# Mutational analysis of an antibody Fv against a NIPSNAP domain-containing protein

The target was a NIPSNAP domain-containing protein from Burkholderiaceae.

Target sequence: MIIELRTYKLKVGALEQYVRLYREHGYALQSRALGEPLGWYTVDGGILSTVISLWRYDSHEDRAQKRANLAANQDWQAYLREVSPLFEAMNNQFLVPIQLGAEART

Starting Fv, heavy chain (HC) and light chain (LC): VH: QVQLVQSGAEVKKPGASVKVSCKASGYNFTKHGMNWMRQAPGQGLEWMGWIFRFMEEITYADKFQGRVTFTLDTSISTAYMELSRLRSDDTAVYYCARDSLIKGGRSYVIAIWGQGTLVTVSS VL: DVVMTQSPLSLPVTLGQPASISCRSSQSLVRSNGYNALHWYLQKPGQSPQLLIYLASNRASGVPDRFSGSGSGTDFTLKISRVEAEDVGVYYCMQDLQFPFTFGQGTKLEIK

All structures and binding outcomes described here were predicted by computer, and none was measured.

## CDR-H2 and the light-chain loops

The first mutant carried HC F52D (each chain is numbered sequentially), replacing a ring that rested against target Arg81. It was predicted to bind far more weakly than the starting Fv, which remained the template for further mutation. No reliable pose emerged. Although aspartate can pair with arginine, this position probably needed a broad, nonpolar surface more than a complementary charge.

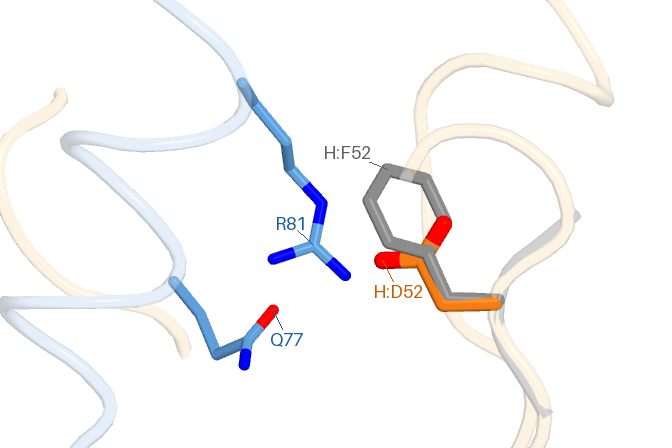
HC F52D laid onto the template's pose near target Gln77 and Arg81, with the old side chain in gray, the new one in orange and target residues in blue. In every panel, a dashed line is a polar contact in that particular model; the text goes by what most predictions agree on, which may be fewer bonds.

LC D96N altered a CDR-L3 aspartate that only grazed target Ala72 and Gln74. The mutation was predicted to stabilize the complex, and this mutant became the template. LC Asn96 itself merely brushed target Gln74, but HC Lys31, Phe52 and Phe54 gained contacts with target Pro85, Leu80 and Val83, respectively, while HC Ser107 lost its hydrogen bond to target Asp75. Removing a charge with no evident partner may have let the Fv settle more favorably.

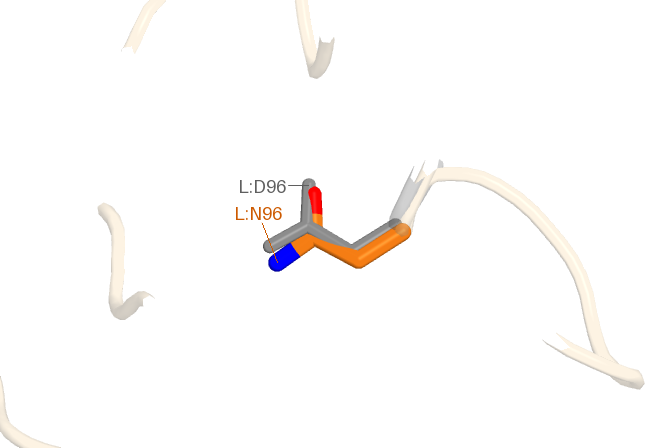
LC D96N, with the previous binder laid onto the new pose and no target residue near enough to be drawn.

In CDR-H2, HC F54R replaced a ring lying against target Leu80, Val83, Ser84, Phe87 and Met90. The result was a large predicted loss, and the template was kept. The mutant could not be placed with confidence, plausibly because this mostly hydrophobic patch offered little compensation for burying a positive charge.

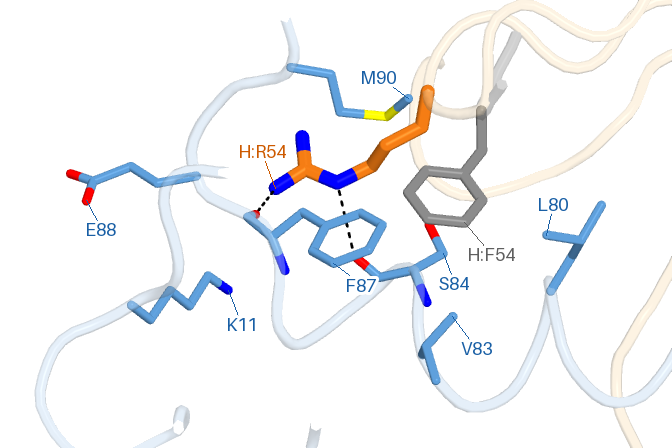
HC F54R among target residues including Leu80, Val83, Phe87 and Met90.

LC R31Q removed a CDR-L1 arginine that lay against target Gln74 and Asp75 and formed a salt bridge with the latter. It was predicted to be severely damaging and was not retained. The binding geometry became uncertain. Glutamine can form hydrogen bonds but is shorter and neutral, so loss of the ion pair was the likely cause.

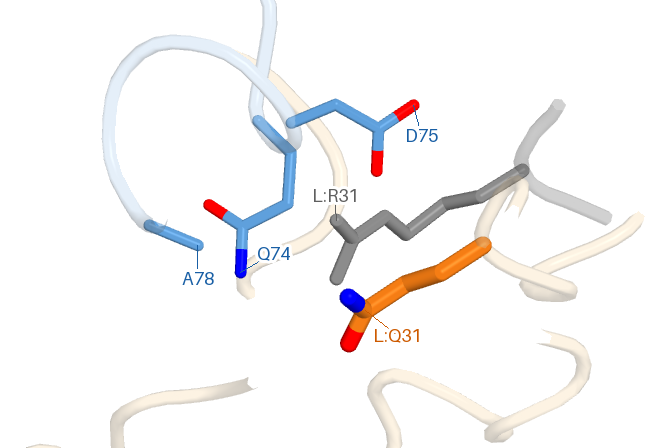
LC R31Q beside target Gln74, Asp75 and Ala78.

## Heavy-chain loops along the target helix

The next mutant combined HC E57M and Y108W. HC Glu57 in CDR-H2 had hydrogen-bonded to target Gln77 and touched Leu80, while HC Tyr108 in CDR-H3 had hydrogen-bonded to target Gln74 and lain along Gln77, Ala78 and Arg81. The pair was predicted to destabilize the complex greatly and was discarded. No dependable pose was obtained. Lost hydrogen bonds or the bulk of the indole could have been responsible, but the two mutations were not tested separately.

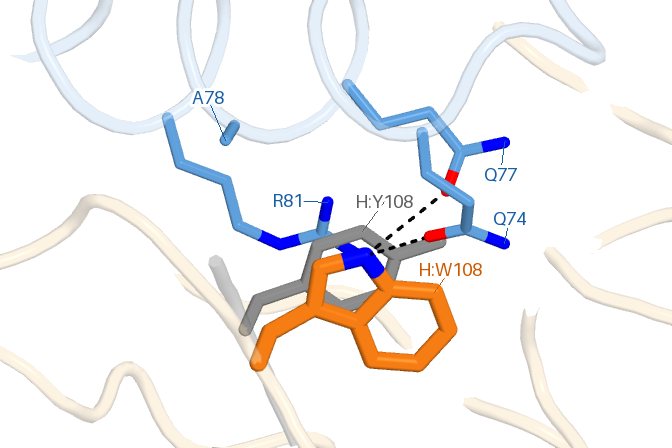
HC Y108W with target Gln74, Gln77, Ala78 and Arg81.

HC F54Y and R106K together changed the ring on the hydrophobic patch and a CDR-H3 arginine that leaned on target His25. Predicted binding was far weaker, so the template stood. This mutant also lacked a credible pose. A hydroxyl may have been costly to bury, or lysine may have substituted poorly for the flat guanidinium group against histidine.

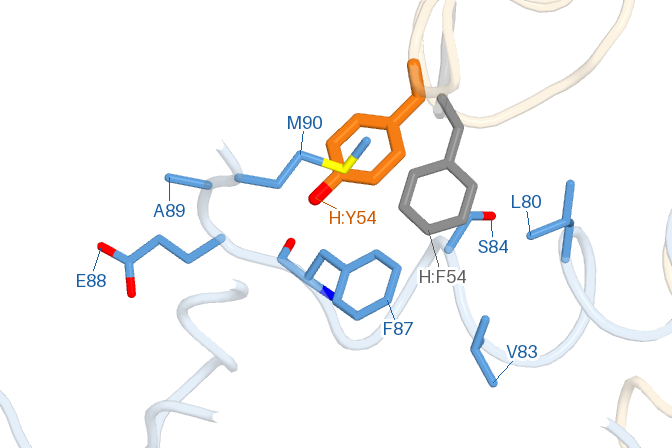
HC F54Y facing target residues including Leu80, Ser84, Phe87 and Met90.

HC N28D, at a CDR-H1 position with no persistent target contact, was paired with HC M55S, which shortened a CDR-H2 side chain touching target Tyr8, Leu80, Phe87 and Met90. This mutant was predicted to bind more tightly, and both mutations entered the template. HC Asp28 still had no steady partner, HC Ser55 scarcely reached target Leu80, and packing was lost elsewhere, including that of HC Leu101 against target Ala78. The contacts did not explain the gain, and neither mutation could be credited alone.

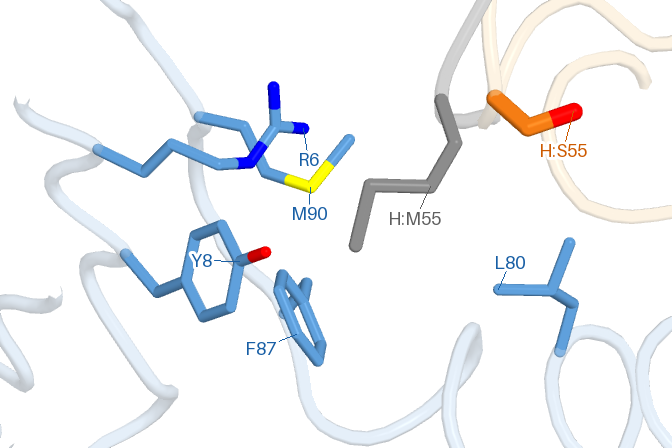
HC M55S near target Arg6, Tyr8, Leu80, Phe87 and Met90.

## Side chains around target Gln74, Gln77 and Arg81

LC F101L exchanged a CDR-L3 ring that contacted target Gln74 for a smaller, branched side chain. A large predicted loss followed, and the phenylalanine was kept. LC Leu101 made no lasting target contact, and HC Tyr108 lost its packing against target Ala78. The ring probably both reached the target and supported the neighboring loops.

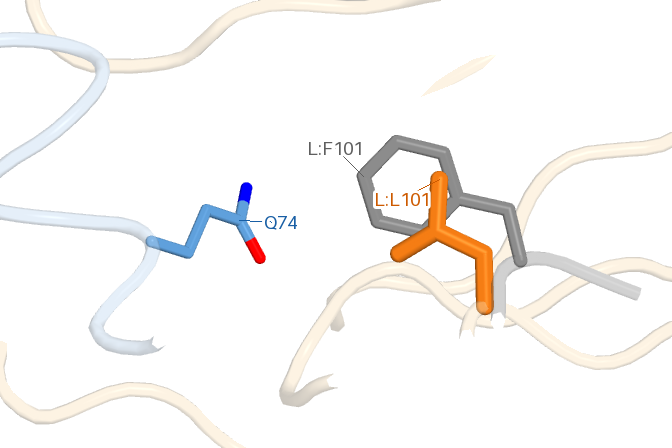
LC F101L next to target Gln74.

HC W50Y replaced the CDR-H2 indole that sat against target Gln77. It was predicted to be strongly destabilizing and was set aside. HC Tyr50 instead hydrogen-bonded to target Arg81, and HC Arg106 gained a salt bridge with target Glu82, but HC Lys31 lost packing and a backbone hydrogen bond at target Ser84. The new polar contacts apparently could not replace the packing of the larger ring.

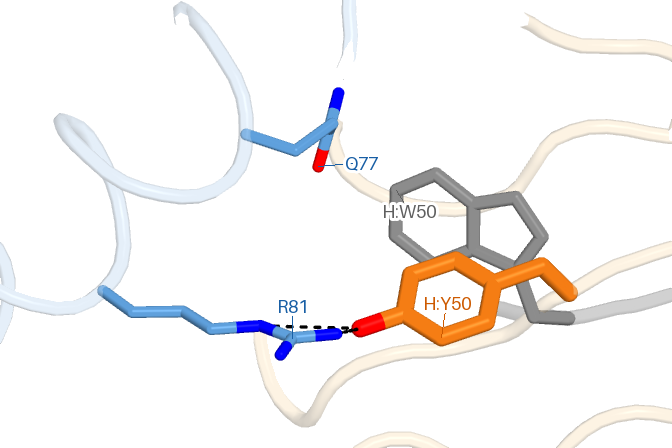
HC W50Y with target Gln77 and Arg81.

HC F52W and L101M altered a ring touching target Leu80 and Arg81 and a CDR-H3 leucine touching target Arg81 and Glu82. The mutant was predicted to bind more weakly, and neither mutation was kept. HC Trp52 preserved the old contacts and added target Ser84, whereas HC Met101 had no stable partner and HC Lys31 again loosened at Ser84. Lost packing at HC position 101 may have contributed, although crowding by the tryptophan could not be excluded.

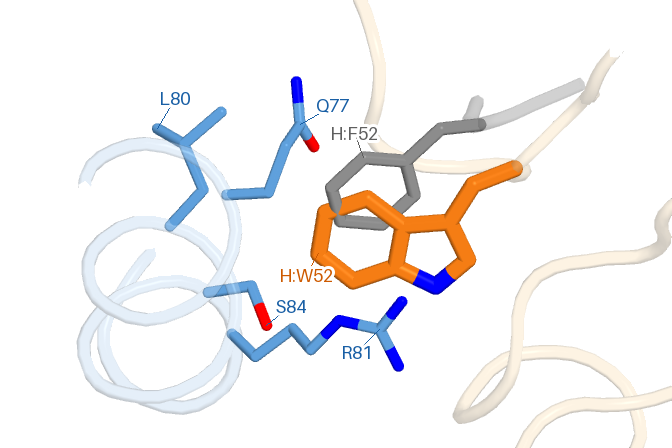
HC F52W beside target Gln77, Leu80, Arg81 and Ser84.

HC W50Y was then combined with LC R31A, changing both the indole on target Gln77 and the arginine paired with target Asp75. The combination was predicted to be highly damaging, leaving the template unchanged. Here HC Tyr50 hydrogen-bonded to target Gln77, while LC Ala31 only skimmed target Gln74 and could form no salt bridge. This agreed with the single mutants at both positions, though the share of each remained unknown.

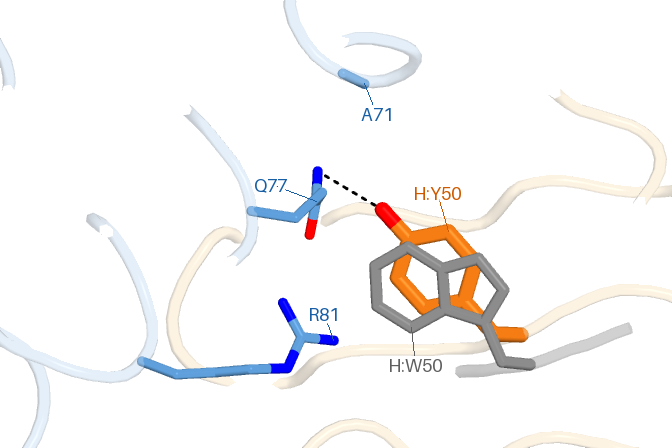
HC W50Y in the double mutant, with target Ala71, Gln77 and Arg81.

## The hydrophobic patch and the CDR-L3 margin

HC F54Q and S55F changed adjacent residues, the first covering the patch around target Phe87 and Met90 and the second just reaching target Leu80. The pair was predicted to be tolerated, with essentially no change in binding, and the template was retained. HC Gln54 touched target Ser84 and Phe87, while HC Phe55 covered Leu80, Ser84, Phe87 and Met90. The new ring seemed to take over from the old, suggesting that either position could supply the hydrophobic contact.

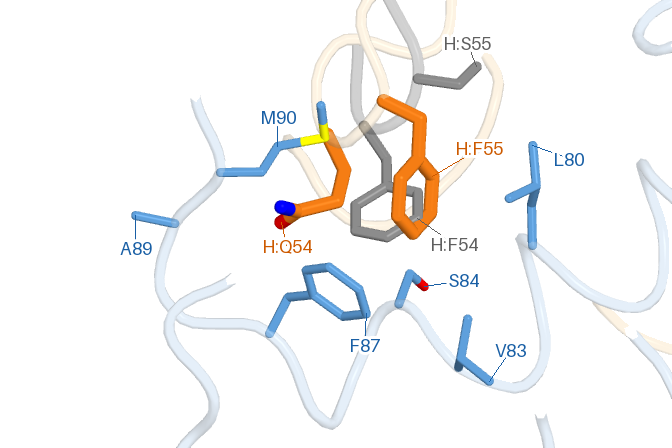
HC F54Q and S55F over target residues including Leu80, Ser84, Phe87 and Met90.

LC N96R placed arginine where asparagine had lightly touched target Gln74. The mutant was predicted to bind much more weakly and was dropped. Its pose could not be established. Since asparagine had also outperformed aspartate, this position appeared to suit a compact, neutral side chain.

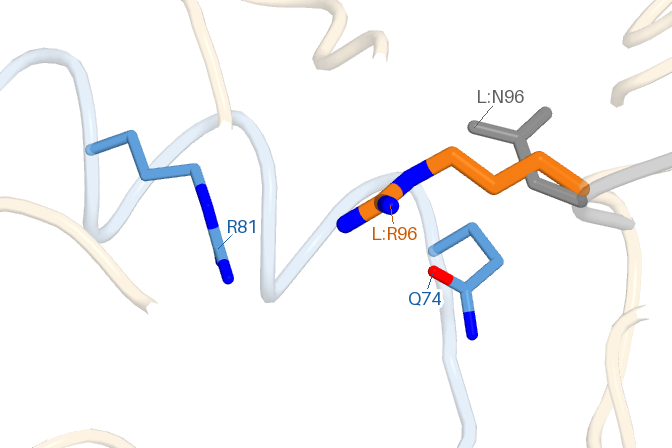
LC N96R laid onto the template's pose, with target Gln74 and Arg81.

## CDR-H3 and CDR-H1 near target Glu82 and Ser84

HC L101F substituted a ring for the leucine lying against target Arg81 and Glu82. It was predicted to be advantageous and was incorporated into the template. HC Phe101 kept both contacts and also reached target Ala78, and HC Arg106 formed a salt bridge with target Glu82, although HC Phe54 drew away from target Leu80 and Val83. The broader, rigid side chain probably covered this face of the helix more fully.

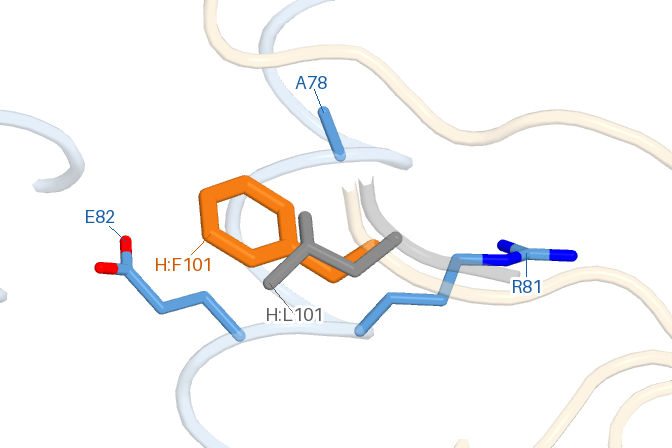
HC L101F against target Ala78, Arg81 and Glu82.

HC K31Y was introduced together with HC R106V. The lysine had hydrogen-bonded to the backbone of target Ser84 and Phe87, and the arginine had hydrogen-bonded to target His25 and paired with Glu82. The outcome was a predicted loss, and the template was kept. HC Tyr31 hydrogen-bonded to target Lys11 and lay against Ser84 and Pro85, but HC Val106 hardly touched target Ala78. Losing the arginine's interactions was a plausible cause, though the tyrosine's effect was not isolated.

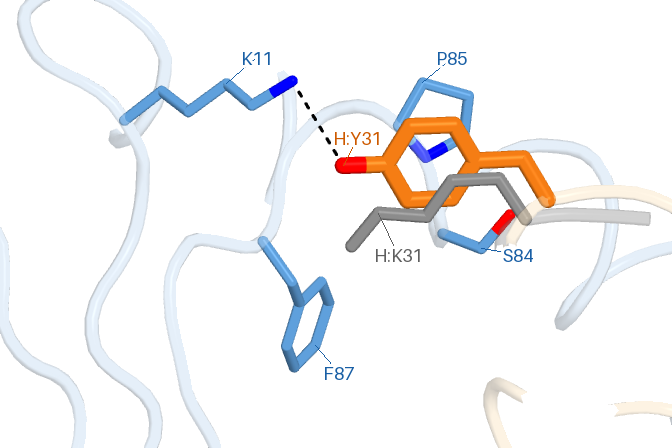
HC K31Y near target Lys11, Ser84, Pro85 and Phe87.

## The interface as a whole

The highest-ranked mutant carried HC N28D, M55S and L101F with LC D96N. Its interface was modelled with confidence, and it was predicted to bind far more tightly than the starting Fv.

Final sequence: VH: QVQLVQSGAEVKKPGASVKVSCKASGYDFTKHGMNWMRQAPGQGLEWMGWIFRFSEEITYADKFQGRVTFTLDTSISTAYMELSRLRSDDTAVYYCARDSFIKGGRSYVIAIWGQGTLVTVSS VL: DVVMTQSPLSLPVTLGQPASISCRSSQSLVRSNGYNALHWYLQKPGQSPQLLIYLASNRASGVPDRFSGSGSGTDFTLKISRVEAEDVGVYYCMQNLQFPFTFGQGTKLEIK

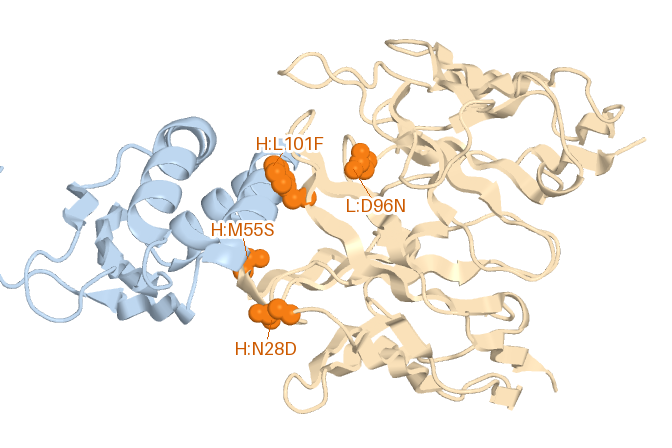
The final complex, with the target in pale blue, the binder in pale orange and side chains that differ from the start as orange spheres.

The predictions favored aromatic coverage of the target's helical surface from Gln74 to Glu82, supplied by HC Trp50, Phe52, Phe101 and Tyr108 and by LC Phe101. They also favored a phenylalanine at HC position 54 or 55 over target Phe87 and Met90. Charged partners complemented this packing: LC Arg31 paired with target Asp75, HC Arg106 with target Glu82, and HC Asp99, which was never mutated, with target Arg81. HC Lys31 and Glu57 added hydrogen bonds, and LC position 96 did best as a neutral amide.

The predictions disfavored a charge at LC position 96, aspartate at HC position 52, arginine on the hydrophobic patch, smaller side chains in place of HC Trp50 or LC Phe101, and removal of LC Arg31. The case for preserving HC Lys31, Glu57, Arg106 and Tyr108 was less certain, because each was changed only in a double mutant.